# Mutating a nanobody against a Poribacteria DUF1330 protein

The starting design was a 125-residue nanobody (VHH) that laid its CDR1 loop across helix and strand residues of the target, a DUF1330 domain-containing protein from Poribacteria bacterium. The target sequence may be just one domain of that protein. All structures and binding effects here came from computer modelling, and none was measured.

Target sequence: METRHMAAYVVVRLTITDPDGFGGYVAKGVPTVEASAGELVFRGQVVEELEGSSDHPMTAVLRFPDRASALEWYNSADYQEAVALRKAAADSVVLVYED

Starting nanobody: QVQLVESGGGSVQAGGSLRLSCAASGSILSIFAVGWFRQAPGKEREGVAALDMSRDKTYYADSVKGRFTVSLDNAKNTVYLQMNSLKPEDTALYYCAAGPDIRGDWSDESNYKYWGQGTQVTVSA

Backbone model:
């Protein structure tokens, strides 16, 4: 049986629908990432659509030591308070990947 | 904590070009606004250009429109100010500034929480 310590990546893709409200999400949510085991891998916007098209132009990727730490952050009380702000101001897809 | 480092300043003859860089590091997830400001000797600091990432908009002072362009390289966490057709009156210390959002007047310094130390641009006649 294979055992390994796999990093987890939270991939957030979003479209900002209310820029004024989105600032509230950033103000509340970003400190929770800084307080977690997570770190920013990159943040960017789509600049070229080589094949197909994207419904969500903005992407952020956060790396965590493992899936448990990513879920701990996502499910934390402080981050969950920010989620309502994000959903009110953006359409988003949030997925966790393991490498 | 966000740290901003400007580079690319220097001396150039009128009509020349320079590209300034502003490299951001630290907790940059909160940054959705970047502004360029300048201060000439004996004058108050003034807004030059800004990038509003939340609204996908750029802003320019009237004195630089058509000559200066702000752009973003997300891979390098770096904002550029391309300065073309430079004039002696563009001589100033240029600052990069960053913040969470642009509210009201884009050139209002209160929009920008973090500031670099500046890079000198000198344009000779």

Residues are numbered sequentially along each chain, not by an antibody scheme.

In CDR1, the nanobody's S27 hydrogen-bonded to target E34, I28 rested on target L40, and S30 touched target V30. Its L29 lay against the target's V30, V33 and L40, while F32 sat among the target's F22, V26, R43 and M58. Both L29 and I31 made backbone hydrogen bonds with target R43, and framework residue N74 met target G44.

From CDR2, R55 leaned on target P19 and formed a salt bridge with target D20. In CDR3, R103 also engaged D20, through a salt bridge and a hydrogen bond to its backbone, while D101 put a like charge nearby.

Each variant was built on the best design so far, called the current lead, and compared with it.

## S54->I

With S54->I in CDR2, predicted affinity rose. The serine had only grazed the target's I16, P19 and F22, whereas isoleucine settled against P19 and F22. Those side chains are nonpolar, so a larger hydrocarbon group probably covered them better than a small hydroxyl-bearing one. This variant became the current lead.

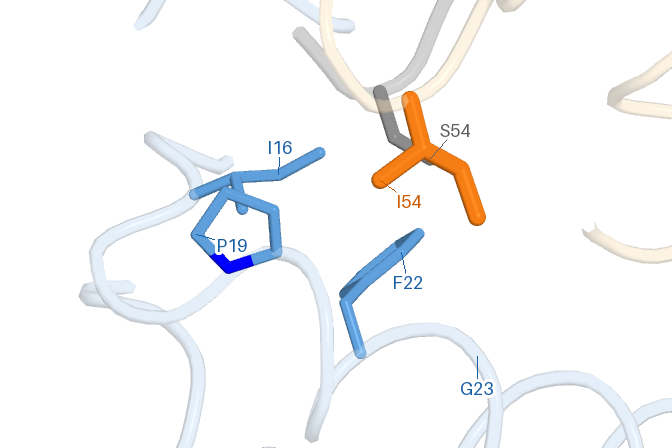
S54->I near target I16, P19 and F22, with the old side chain gray, the new one orange and target residues blue. Only one of the repeated predictions is pictured each time, with dashes for its possible hydrogen bonds; only those that persist from model to model count as bonds in the text.

## S30->W

The CDR1 mutation S30->W was computed to be strongly unfavorable. Serine had touched only target V30, and tryptophan also reached the target's V33, L40 and L62, but the pose shifted. The nanobody's I28 lost target L40, and its L29 traded target V30 and V33 for V41 and F42. The bulky ring seems to have displaced its own neighbors, so its extra contacts came at a price. S30 stayed.

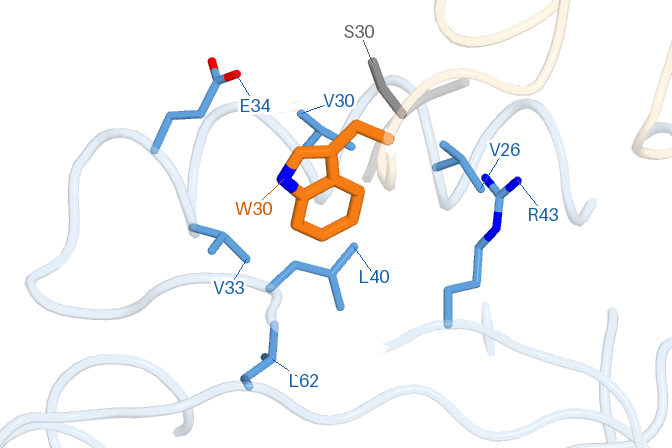
S30->W with target V30, V33, L40 and L62.

## R55->T

Changing CDR2 with R55->T made the nanobody far less likely to bind, by the model. Arginine had laid its long chain against target P19 and paired its charge with target D20. Threonine is short and neutral, so it plausibly could do neither job. The variant could not be placed reliably on the target and was dropped.

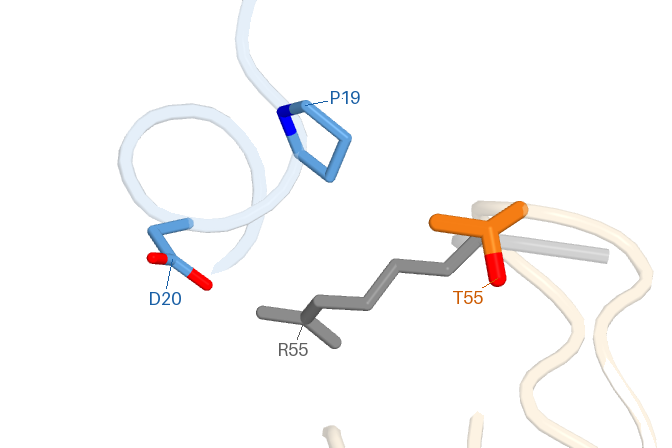
R55->T with target P19 and D20.

## P100->N

P100->N, in CDR3, left predicted affinity about level. Neither proline nor asparagine kept a consistent contact with the target in this design, so the position had little apparent influence on the interface. The current lead retained P100.

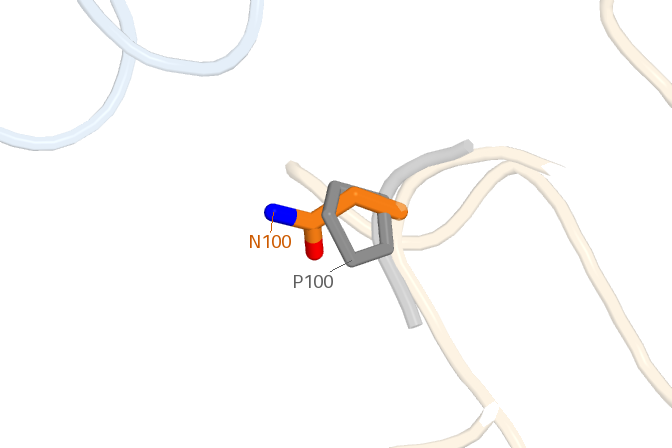
P100->N, with no target residue close enough to be drawn.

## F32->S

The F32->S variant was inferior by the score. Phenylalanine had occupied the space among the target's F22, V26, R43 and M58, while serine merely brushed V26 and R43. The nanobody's L29 also lost target V33. Removing the ring likely left a largely hydrophobic site underfilled, and the mutation was not kept.

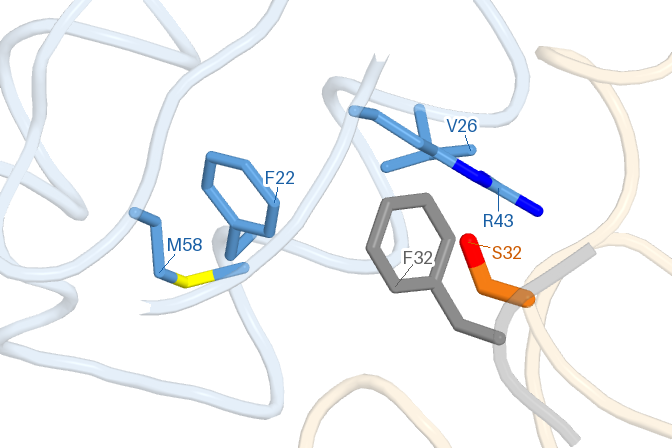
F32->S with target F22, V26, R43 and M58.

## I54->L

For I54->L, the computed effect was roughly neutral. Leucine held on to target F22 but lacked isoleucine's contact with target P19. The two residues match in size and hydrophobicity, which suggests that those properties mattered more here than where the chain branched. I54 remained in the current lead.

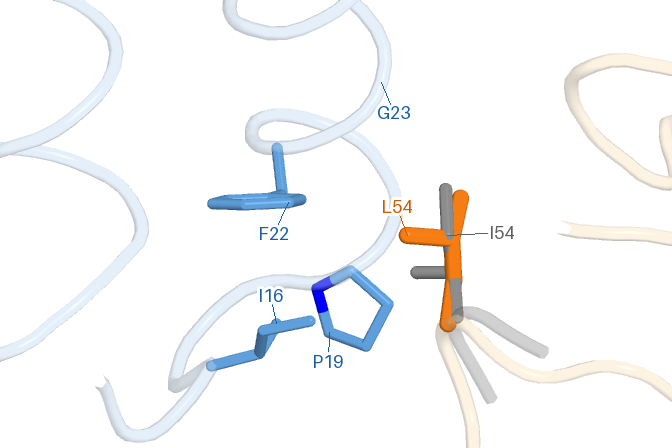
I54->L with target I16, P19 and F22.

## L29->V and R55->V

Together, L29->V and R55->V sent predicted affinity down sharply. The model found no dependable arrangement for the complex. The nanobody's L29 had covered target V30, V33 and L40 and made a backbone hydrogen bond with R43, while its R55 had engaged target P19 and D20. Valine shortened the first side chain and removed the charge from the second. Since replacing R55 alone had already been very costly, the pair revealed little about L29. Both mutations were discarded.

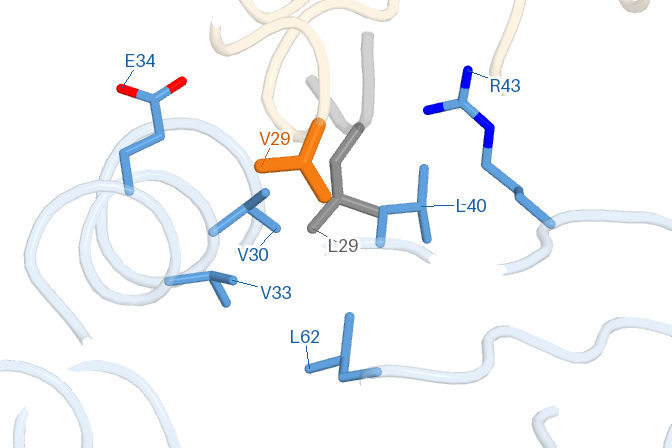
L29->V with target V30, V33, L40 and R43.

## R103->M

The R103->M variant in CDR3 was about equal to the current lead by the score. Arginine had rested on target D20 and hydrogen-bonded to its backbone, whereas methionine made no lasting target contact. Those interactions therefore appeared dispensable, in contrast to those of the nanobody's R55 on the same aspartate. With nothing gained, R103 stayed.

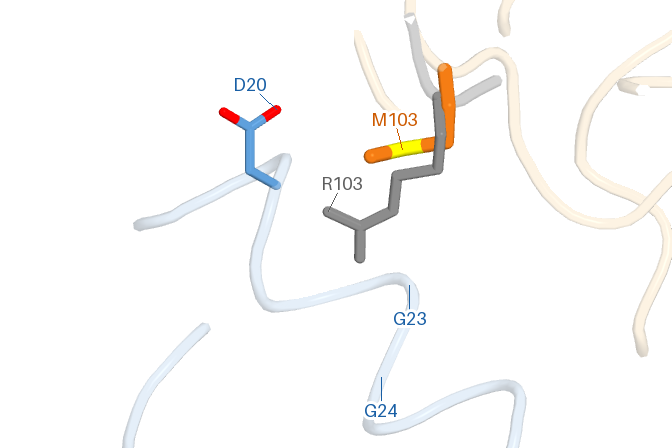
R103->M with target D20, G23 and G24.

## I54->N

I54->N was computed to be highly unfavorable. Isoleucine's contacts with target P19 and F22 gave way to an uncertain placement of the whole nanobody. Asparagine is not much smaller, but its amide needs hydrogen-bond partners that these nonpolar side chains cannot supply. That reading fits leucine being tolerated and serine trailing isoleucine. I54 was retained.

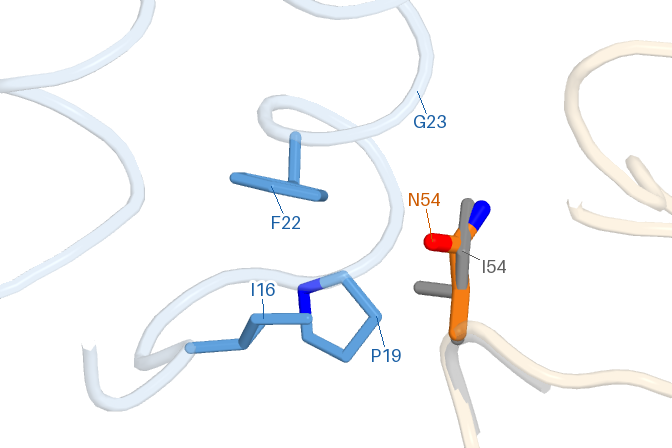
I54->N with target I16, P19 and F22.

## I28->L and F32->L

A variant carrying I28->L and F32->L was less likely to bind, by the model. At nanobody position 28, contact with target L40 was replaced by a backbone hydrogen bond with target R43. At position 32, leucine still met the target's V26 and R43 but no longer F22 or M58. The lost reach echoed the serine result, although either mutation could have contributed. Neither was carried forward.

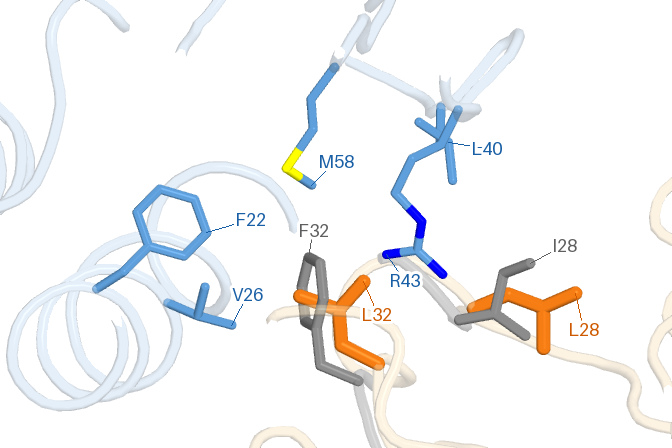
I28->L and F32->L with target F22, V26, L40, R43 and M58.

## S27->L and I28->V

Predicted affinity fell with S27->L and I28->V. Leucine lay against target E34, as serine had, but has no side-chain group that can hydrogen-bond to a carboxylate. Valine gave up target L40 and showed a backbone hydrogen bond with target R43, and the nanobody's L29 lost target V33. Thinner hydrophobic coverage may explain the decline, but the two mutations were not separated. The current lead stood.

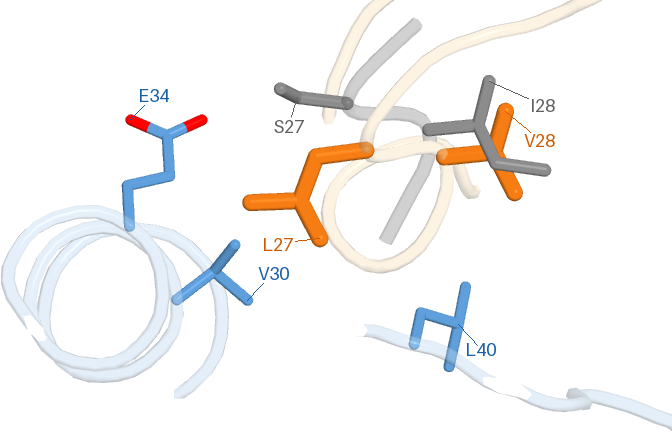
S27->L and I28->V with target V30, E34 and L40.

## S30->A and F32->W

The combination of S30->A and F32->W was superior by the score. Alanine only skimmed target V30, and tryptophan kept the phenylalanine's partners, the target's F22, V26, R43 and M58. The gain came even though the nanobody's L29 lost both target V33 and its backbone hydrogen bond with R43.

A broader ring may have filled the site more fully, consistent with the poorer results for variants with smaller residues at position 32. However, neither mutation was tested alone, so the credit belongs to the pair. Both entered the current lead.

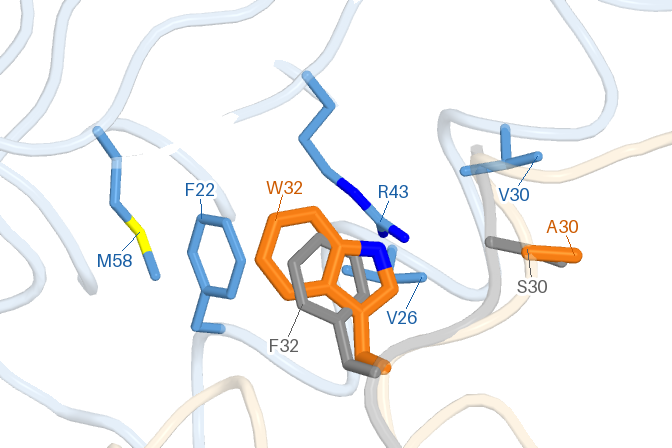
S30->A and F32->W with target F22, V26, V30, R43 and M58.

## S27->A and I31->G

S27->A with I31->G was computed to be very unfavorable. No trustworthy binding geometry emerged. In the current lead, S27 had hydrogen-bonded to target E34, and I31 had made a backbone hydrogen bond with target R43. Alanine removed the hydroxyl. Glycine can still form backbone bonds, but its flexibility may have loosened CDR1. Their separate effects remained unknown, and both were rejected.

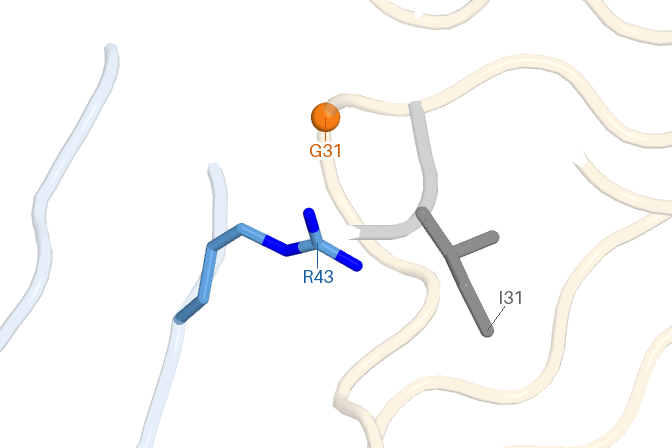
I31->G with target R43, the variant laid onto the earlier design's pose.

## A33->V

A33->V, in the nanobody's CDR1, made no appreciable difference to predicted affinity. Although next to W32 in sequence, neither alanine nor valine engaged the target persistently, so the added hydrophobic bulk apparently had nothing there to cover. The current lead kept A33.

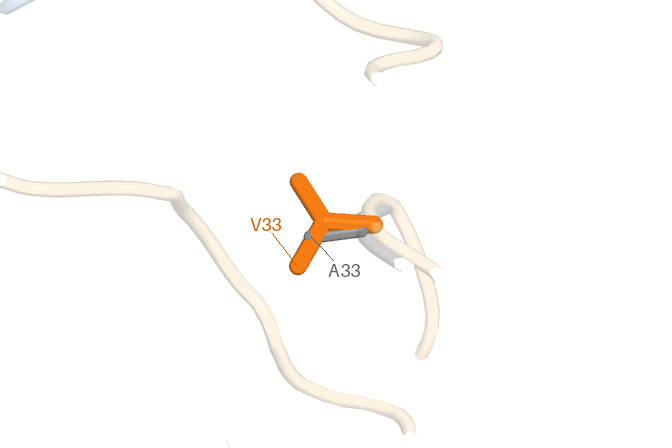
A33->V, with no target residue near enough to appear.

## R55->F and D101->A

With R55->F and D101->A, the nanobody was much less likely to bind, by the model. Its position on the target became uncertain. Before the change, R55 had contacted target P19 and D20, and D101 had lain against target G23. Phenylalanine offers bulk but no charge for D20. As with the threonine and valine variants, losing that salt bridge was a plausible cause, though the effect of D101->A was not isolated. Neither mutation was adopted.

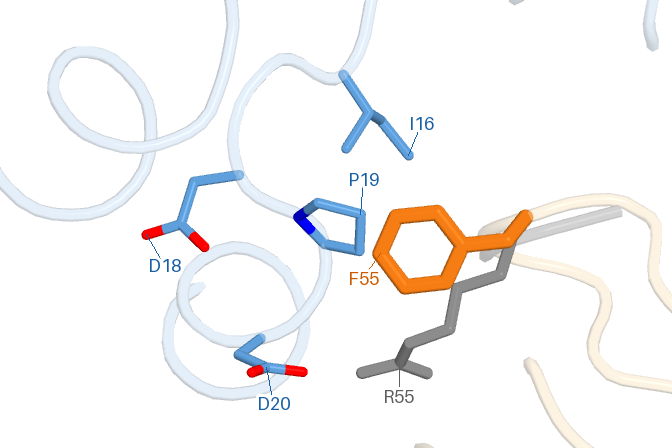
R55->F with target I16, D18, P19 and D20, the variant laid onto the earlier design's pose.

## D101->G

The single mutation D101->G was computed to be favorable. Glycine gave up the aspartate's contact with target G23 and made no stable one of its own. Elsewhere, though, the nanobody's I54 gained target I16 and its P100 gained target V26.

Removing the side chain may have let the loops settle closer. It also removed a negative charge that had sat near target D20 in the starting design, so relief of repulsion may have helped. This variant became the current lead.

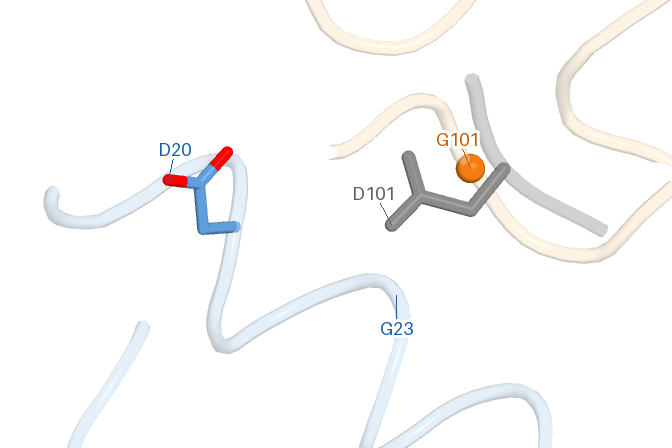
D101->G with target D20 and G23.

## R103->Y

R103->Y lowered predicted affinity. Tyrosine kept the arginine's contact with target D20 and added target G23, so the contacts alone did not explain the result. Lost charge was not a sufficient explanation either, because neutral methionine had been tolerated in an earlier design. The rigid ring may simply have fitted less well. R103 was kept.

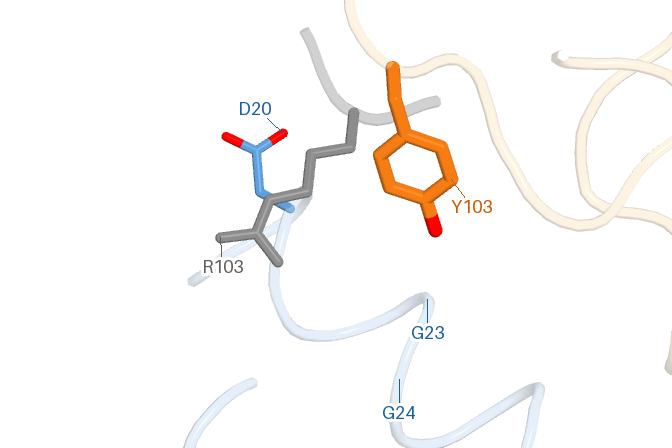
R103->Y with target D20, G23 and G24.

## S27->N and I28->E

The pair S27->N and I28->E was computed to be essentially neutral. Asparagine preserved serine's hydrogen bond to target E34. Isoleucine had been only loosely touching target L40 and R43 in this lead, while glutamate rested on L40 and made a backbone hydrogen bond with R43. The result suggested that position 27 could use another hydrogen-bond donor and that position 28 need not be hydrophobic, though the two effects might have offset each other. The current lead was unchanged.

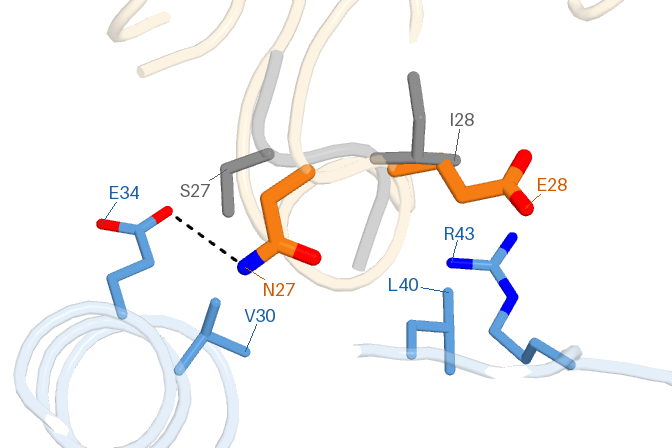
S27->N and I28->E with target V30, E34, L40 and R43.

## P100->N in the G101 background

Introduced into the lead that carried G101, P100->N was superior by the score. Proline was now lying against the target's helical V26 and A27, and asparagine contacted the same residues, so no new partner accounted for the gain. Freeing the backbone from proline's ring may have improved the loop's fit. The same mutation had been neutral when this position stood clear of the target, suggesting that its value depended on the changes made in between. N100 was kept.

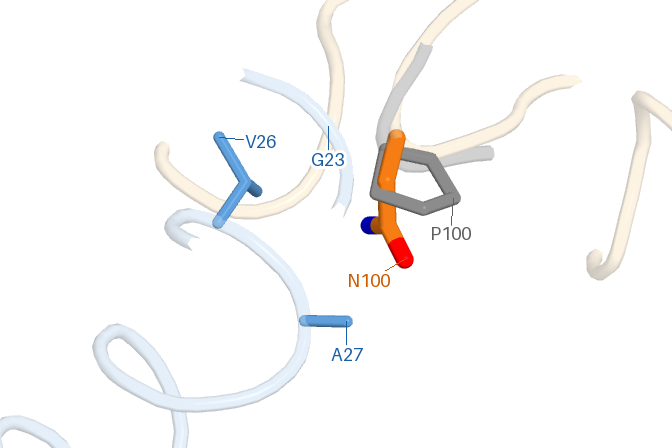
P100->N with target G23, V26 and A27.

## The final design

The best design overall carried S30->A, F32->W, S54->I, P100->N and D101->G. It was far superior to the starting nanobody by the score, and its interface was predicted with confidence.

Final nanobody: QVQLVESGGGSVQAGGSLRLSCAASGSILAIWAVGWFRQAPGKEREGVAALDMIRDKTYYADSVKGRFTVSLDNAKNTVYLQMNSLKPEDTALYYCAAGNGIRGDWSDESNYKYWGQGTQVTVSA

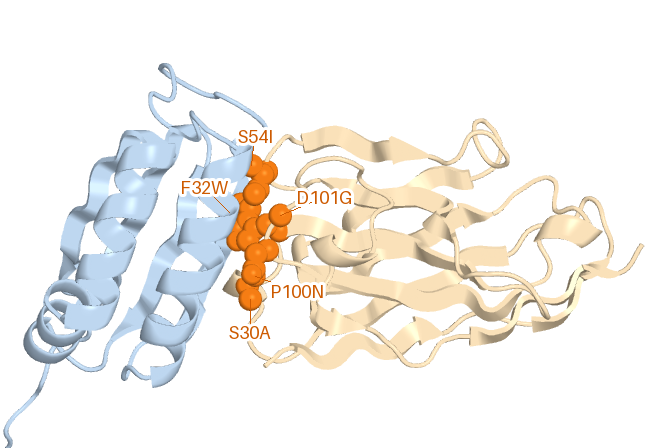
The whole final complex, with the target pale blue, the nanobody pale orange and side chains that differ from the start shown as orange spheres.

## What this target wants from a binder

The predictions favored a hydrophobic core with a charged anchor beside it. In the core, binder position 32 suited a large aromatic residue spanning the target's F22, V26, R43 and M58. Position 54 suited isoleucine, against target I16, P19 and F22, with leucine about as good when tested. The anchor was binder R55, paired with target D20 and resting on P19. Every variant that replaced it fared far worse.

Along CDR1, the favored design kept a hydrogen-bond donor at position 27 for target E34, I28 and L29 over the target's L40 and V30 surface, and I31 making a backbone hydrogen bond with target R43. Evidence for these positions was weaker, because they were only mutated in pairs. Framework N74 also hydrogen-bonded to the backbone of target R43.

The model preferred a small residue at binder position 30 and glycine over aspartate at 101. In that setting it favored asparagine at 100, against target V26 and A27. The predictions argued against tryptophan at 30, a small side chain at 32, a polar one at 54, tyrosine at 103 and the loss of arginine at 55.